The surface this nanobody covers on a SnoaL-like protein from Pseudonocardiaceae is made of loops, helical segments and strands. It combines a largely nonpolar patch with several arginines and aspartates.

Target sequence: MVLDATTRTELLDLYGRYAQAIDANDGDRWIECWLPEATFVPGVGAATAGRPIVGHAQLRSFAERRPDDYPRARILTTNHTFEQASDHIAGRCYGLVVDVGGDRPELAAHVVYHDEIVRYEGRWCFRARRPEADVEHRRRS

Starting nanobody: DVQLQESGGGLVQAGGSLRLSCAASGSISDFLVVGWWRQAPGKEREFVARIVGGFFIVLADSVKGRFTISIDSAENTLALQMNRLKPEDTAVYYCFAYFFDDYWGQGTQVTVSS

Structure prediction before any mutation:
Amino acid sequence: MVLDATTRTELLDLYGRYAQAIDANDGDRWIECWLPEATFVPGVGAATAGRPIVGHAQLRSFAERRPDDYPRARILTTNHTFEQASDHIAGRCYGLVVDVGGDRPELAAHVVYHDEIVRYEGRWCFRARRPEADVEHRRRS
Amino acid sequence: DVQLQESGGGLVQAGGSLRLSCAASGSISDFLVVGWWRQAPGKEREFVARIVGGFFIVLADSVKGRFTISIDSAENTLALQMNRLKPEDTAVYYCFAYFFDDYWGQGTQVTVSS
Repeated sequence: MVLDATTRTELLDLYGRYAQAIDANDGDRWIECWLPEATFVPGVGAATAGRPIVGHAQLRSFAERRPDDYPRARILTTNHTFEQASDHIAGRCYGLVVDVGGDRPELAAHVVYHDEIVRYEGRWCFRARRPEADVEHRRRS
Repeated sequence: DVQLQESGGGLVQAGGSLRLSCAASGSISDFLVVGWWRQAPGKEREFVARIVGGFFIVLADSVKGRFTISIDSAENTLALQMNRLKPEDTAVYYCFAYFFDDYWGQGTQVTVSS
């Protein structure tokens, strides 16, 4: 099912507010992007499907640690697609984490996010975000 | 309860190499932060290296270019490869993990003789 242009534009704005808020260490604005009971799996790379962060309390703690844990990181998302599922919008996008702490910006990670997005109190919010397991990149070992 | 167990410490001559490993009772991938800290006698515990979110690596300036941190998913271990060791690297090395609580290993002694 194809989403209309207005909905797609609003969803892209959610992703932009998300990225700018977390990178600016604006926990209040970042939390507004999440449903109160939302789940977030922040892990990427070799280990894959880490334990989910659950709810606004843990999400806020994650955001508060971000400047210490990810010093000078920037998250960019692109290649967004959206599909209407039975009770949510399914989002898929490429995430790039850029380390801007050195002499040059350097790519720290690439991730594929799978998102569940719902309407909540008149706005779009993430219900869930998880990285794709990178199984195909590991089978050459 | 999470338990972390270090191995691979020992005595090595300056310029040599050691590889430390840390096994966790649960999945290493379940932690937001995993890493290594160290404490030399009479000094405060200091940061050495960490992996955040399974991908974002931070190294202390004093070990950049010499130490490498990695996760071995198949063996469920966190590793620290230490090359070109100096006497100043002599310390007890502690495995660390974080998921809304801090978890520390018991430590493993690394002694670099010159």

Nothing here is measured: all structures and effects on binding are a model's predictions. Residues are numbered sequentially along each chain, not by an antibody scheme. Each variant changes the binder's parent sequence, meaning the best design so far.

## Variant 1

Problem: In CDR3, Tyr98 rests against the target's Arg65. What does Tyr98 to Phe do?

Solution: Predicted affinity is far lower, and the change is dropped. The binder cannot be placed reliably, so contacts do not explain why losing one hydroxyl costs so much.

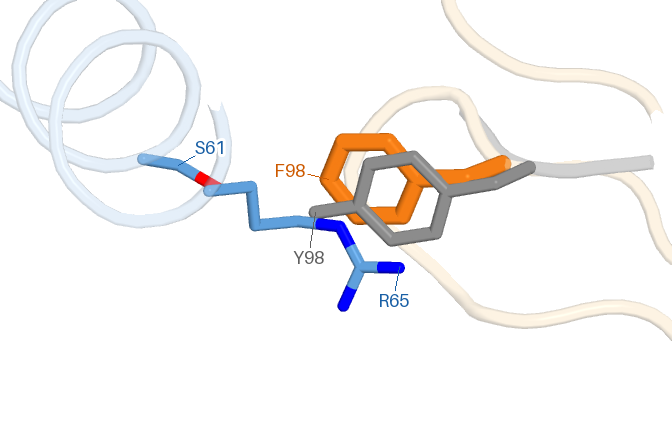
Tyr98 to Phe, with the old side chain gray, the new one orange, and target Ser61 and Arg65 blue. These views use one predicted model apiece and draw its polar contacts as dashes; the description keeps to bonds found in a majority of the models.

## Variant 2

Problem: Gly53 shares a backbone hydrogen bond with target Val44, while Tyr98 and Phe99 touch target Arg65 and Arg51, respectively. What follows from Gly53 to Lys, Tyr98 to Leu and Phe99 to Trp?

Solution: The variant comes out far behind in the prediction. Its placement is uncertain, and no single change can be blamed.

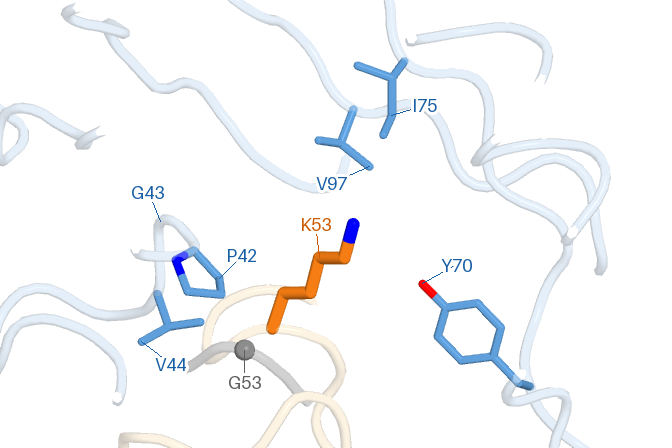
Gly53 to Lys, with target Pro42, Val44 and Tyr70.

## Variant 3

Problem: Arg50 hydrogen-bonds to the target's Asp68 backbone, Phe56 meets target Tyr70, Ala73, Val97, Asp99 and Ala108, and Phe100 meets target Ile53, Gln58 and Ser61. How do Arg50 to His, Phe56 to Leu and Phe100 to His fare?

Solution: Together they are predicted to diminish binding greatly. No dependable structure emerges, though smaller side chains might leave gaps.

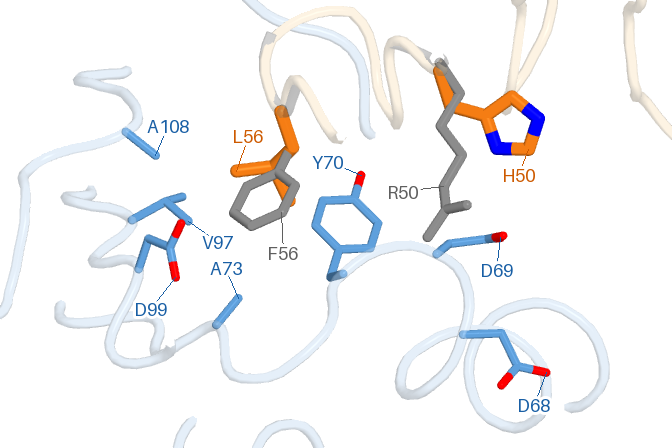
Phe56 to Leu and Arg50 to His, overlaid on the parent pose, with target Asp68, Tyr70 and Asp99.

## Variant 4

Problem: In CDR2, Phe55 covers the target's Val44, Tyr70, Val97 and Ala109. What about Phe55 to Val?

Solution: It is predicted to destabilize the complex severely, leaving the binding geometry unclear. Valine is probably too short to span this nonpolar patch.

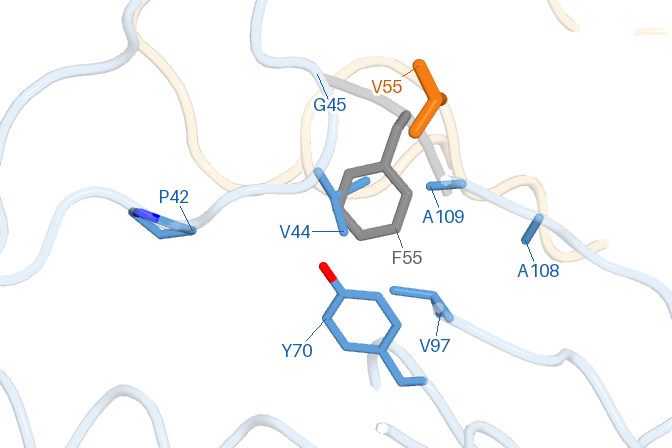
Phe55 to Val, with target Val44, Tyr70, Val97 and Ala109.

## Variant 5

Problem: Neighbouring Phe56 lies between target Tyr70 and strand residues including Asp99. What is the effect of Phe56 to Ile?

Solution: Predicted affinity is much lower. The pose is unreliable, but a branched side chain may be a poor substitute for a flat ring.

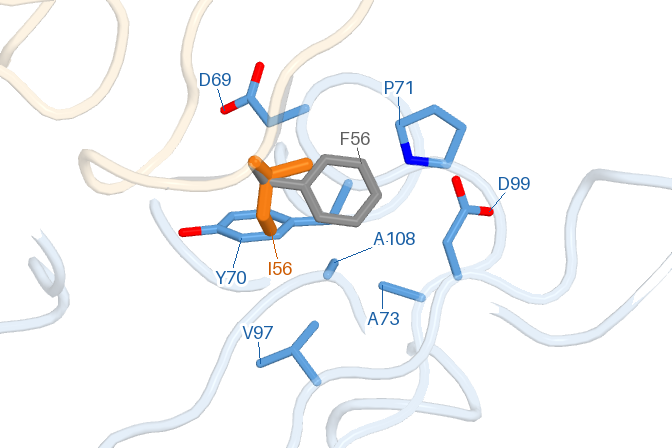
Phe56 to Ile, overlaid on the parent pose, with target Tyr70, Ala73 and Asp99.

## Variant 6

Problem: Arg50 bonds to the target's Asp68 backbone, Gly54 grazes target Val44, and Phe55 covers the nonpolar patch. What happens with Arg50 to Trp, Gly54 to Val and Phe55 to Leu?

Solution: The combination falls far behind in the prediction. Without a trustworthy structure or separate tests, the cause stays open.

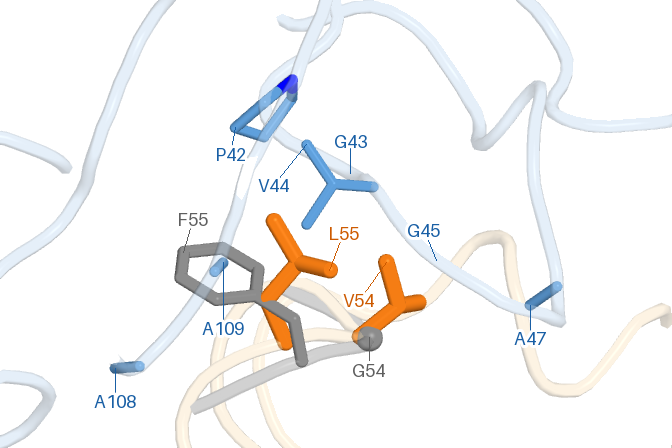
Phe55 to Leu and Gly54 to Val, overlaid on the parent pose, with target Val44 and Ala109.

## Variant 7

Problem: Phe55 sits by target Val44, Phe99 by target Arg51, and Phe100 by target Ile53, Gln58 and Ser61. How do Phe55 to Tyr, Phe99 to Leu and Phe100 to Met perform?

Solution: They are predicted to diminish binding sharply, and no clear pose results. Losing two CDR3 rings could matter, but no change is isolated.

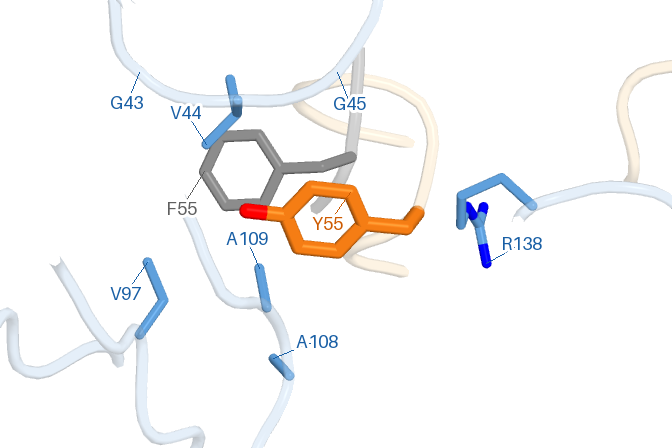
Phe55 to Tyr, with target Val44, Val97 and Ala109.

## Variant 8

Problem: In CDR1, Ser29 only brushes the target's Ala47, Gly50 and Arg51. What does Ser29 to Ile do?

Solution: Predicted affinity is lower, so the starting design remains the parent sequence. Placement is uncertain; isoleucine may be too bulky or too nonpolar for this edge.

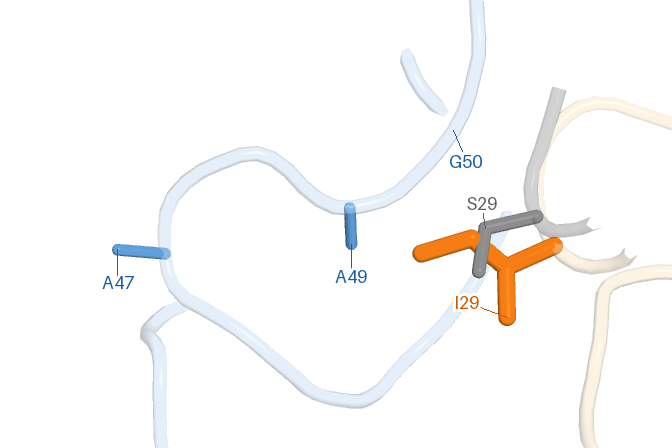
Ser29 to Ile, with target Ala47, Ala49 and Gly50.

## Variant 9

Problem: Gly53 lies backbone to backbone with target Val44. How does Gly53 to Ile fare?

Solution: It is predicted to destabilize the complex greatly, with no settled binding geometry. The loop probably needs glycine's small size or flexibility.

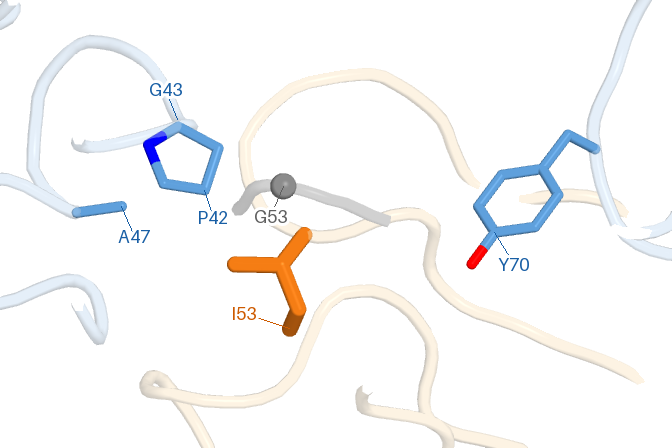
Gly53 to Ile, with target Pro42, Gly43 and Tyr70.

## Variant 10

Problem: Ser29 skims target Ala47, while Phe55 and Phe56 both touch target Tyr70 and Val97. What follows from Ser29 to Thr, Phe55 to Tyr and Phe56 to Tyr?

Solution: The trio is predicted to boost binding and enters the parent sequence. Thr29 packs against target Ala47, and Tyr55 keeps the old ring's contacts. Tyr56 hydrogen-bonds to the target's Asp99 and Arg72 backbone. Adding polar bonds while keeping the rings plausibly helps, though no single change can take the credit.

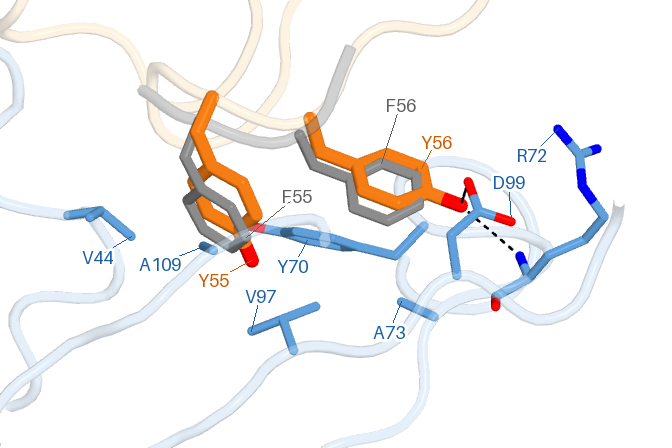
Phe56 to Tyr and Phe55 to Tyr, with target Val44, Tyr70, Arg72 and Asp99.

## Variant 11

Problem: Tyr98 now hydrogen-bonds to target Ser61 besides touching target Arg65. What about Tyr98 to Trp?

Solution: Predicted affinity is higher, and Trp98 is carried forward. The hydrogen bond disappears, but the Arg65 contact stays. The broader ring may offer that arginine a better surface.

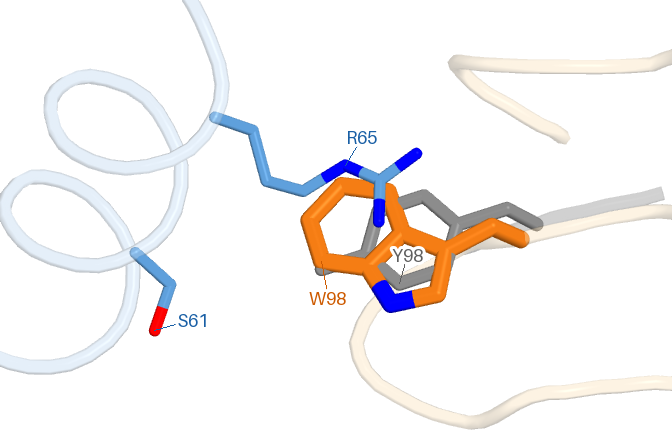
Tyr98 to Trp, with target Ser61 and Arg65.

## Variant 12

Problem: In CDR2, Val52 touches the target's Asp69 and Tyr70. What is the effect of Val52 to Ala?

Solution: The variant comes out ahead in the prediction and becomes the parent sequence. Ala52 keeps both contacts. Binder Val33 now reaches target Asp69, binder Leu32 trades target Phe62 for target Ile53, and binder Arg50 nears the target's like-charged Arg65. A smaller residue may let the binder settle closer, outweighing that repulsion.

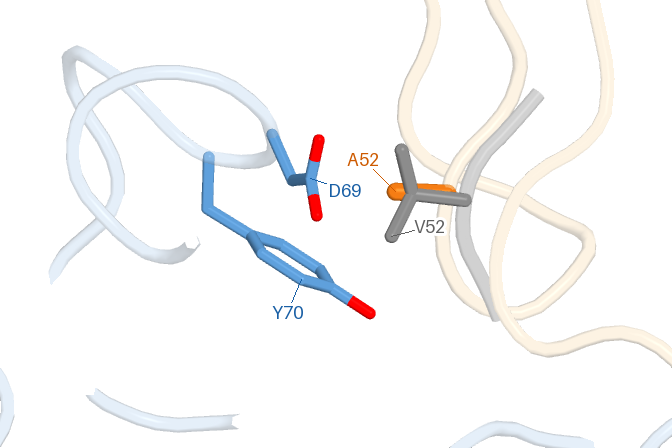
Val52 to Ala, with target Asp69 and Tyr70.

## Variant 13

Problem: Tyr56 nestles among target Tyr70, Pro71, Ala73 and Ala108, bonding to the target's Asp99 and Arg72 backbone. What does Tyr56 to Ile do?

Solution: It is predicted to diminish binding severely and is discarded. Ile56 retains only target Tyr70, suggesting that the lost packing and hydrogen bonds matter.

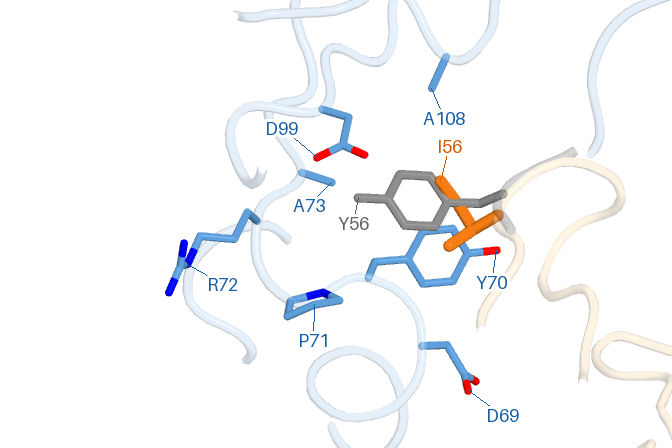
Tyr56 to Ile, with target Tyr70, Arg72 and Asp99.

## Variant 14

Problem: Thr29 touches target Ala47, the Gly53 backbone now bonds to target Tyr70, and Trp98 lies against target Ser61 and Arg65. How do Thr29 to Ile, Gly53 to Asn and Trp98 to Glu fare?

Solution: Predicted affinity is far lower. There is no reliable complex to inspect, and any of the three could contribute.

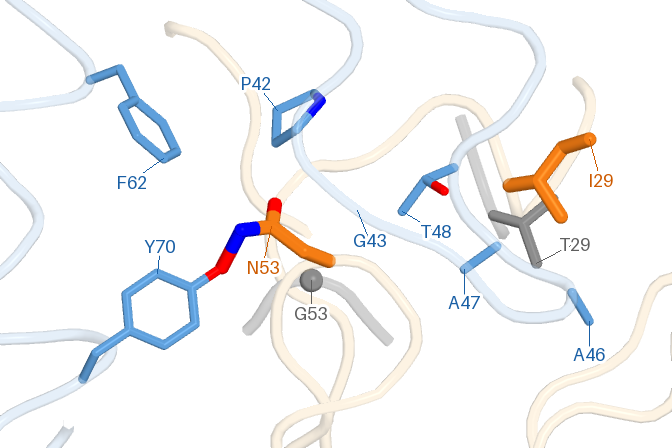
Gly53 to Asn and Thr29 to Ile, with target Pro42, Ala47 and Tyr70.

## Variant 15

Problem: Gly53 meets target Tyr70 through its backbone. What happens with Gly53 to Trp?

Solution: This lands far behind in the prediction. Trp53 touches target Pro42, Phe62, Arg66 and Tyr70, but the backbone bond is gone. Binder Ala52 loses target Tyr70, and binder Tyr55 loses target Ala108, so the bulky ring probably displaces its neighbours.

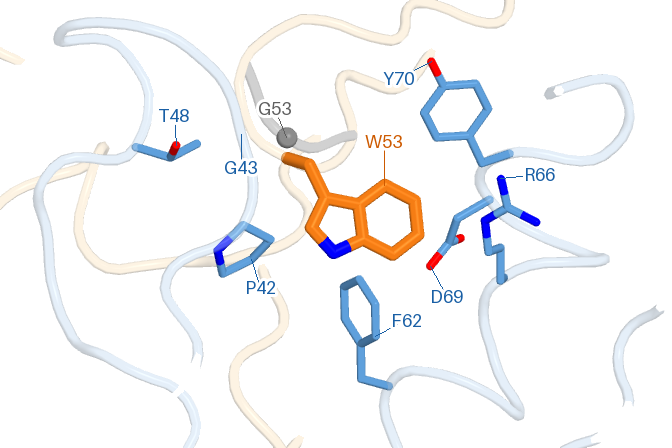
Gly53 to Trp, with target Pro42, Phe62, Arg66 and Tyr70.

## Variant 16

Problem: Tyr56 hydrogen-bonds to the target's acidic Asp99 and Arg72 backbone. What about Tyr56 to Arg?

Solution: The change is predicted to destabilize the complex greatly. Arg56 forms a salt bridge with target Asp99 and bonds to the target's Pro71 backbone, but loses target Arg72, Ala73 and Ala108. Charge pairing apparently cannot replace the ring's fit.

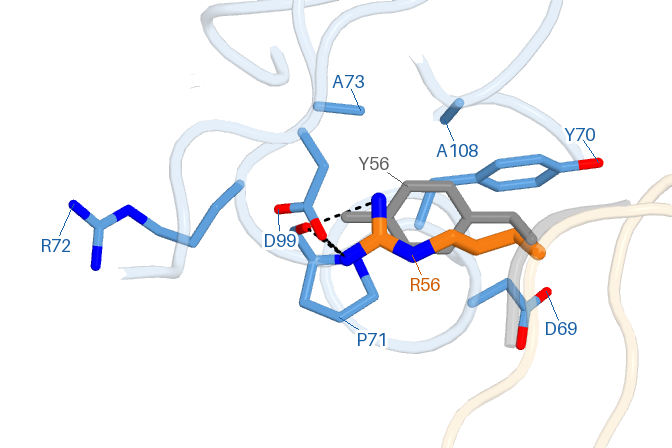
Tyr56 to Arg, with target Pro71, Ala73 and Asp99.

## Variant 17

Problem: Tyr55 spans the target's Val44, Tyr70, Val97, Ala108 and Ala109. How does Tyr55 to Val perform?

Solution: Predicted affinity is lower, and the parent sequence stands. Val55 reaches only target Val44 and Ala109, again suggesting that this patch needs a larger side chain.

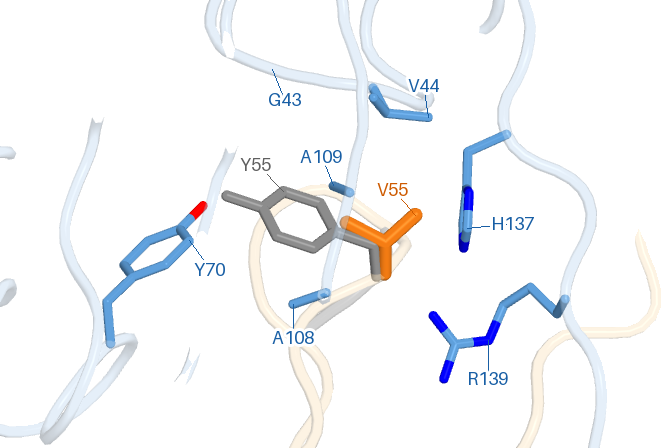
Tyr55 to Val, with target Val44, Tyr70 and Ala109.

## The design and its target

The best design overall is variant 12, far ahead of the start in the prediction. It carries Ser29 to Thr, Val52 to Ala, Phe55 to Tyr, Phe56 to Tyr and Tyr98 to Trp, and its interface is modelled with confidence.

Final nanobody: DVQLQESGGGLVQAGGSLRLSCAASGSITDFLVVGWWRQAPGKEREFVARIAGGYYIVLADSVKGRFTISIDSAENTLALQMNRLKPEDTAVYYCFAWFFDDYWGQGTQVTVSS

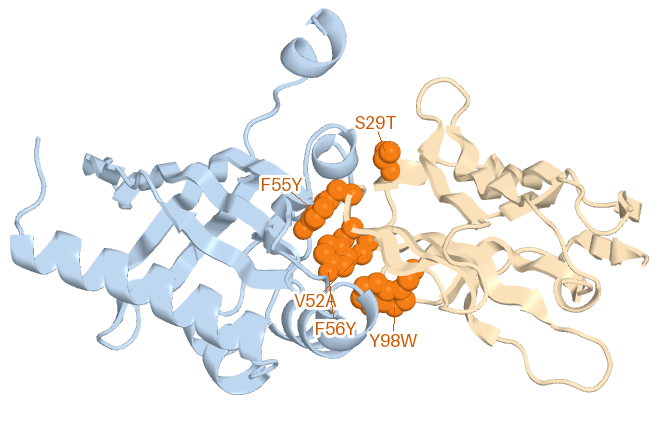
The final complex, with the target pale blue, the binder pale orange, and side chains that differ from the start as orange spheres.

The predictions favor a binder anchored by two CDR2 rings: one at position 55 over the target's nonpolar patch, and a tyrosine at 56 that also bonds to the target's Asp99 and Arg72 backbone. Nearby they favor small residues, alanine at 52 and glycine at 53. In CDR3, tryptophan at 98 is preferred against target Arg65. Binder Thr29, Arg50, Phe99 and Phe100 also make contacts, although their individual contributions are untested.

The predictions argue against adding a side chain at 53, replacing the rings at 55 or 56 with nonaromatic residues, and using isoleucine at 29 or phenylalanine at 98.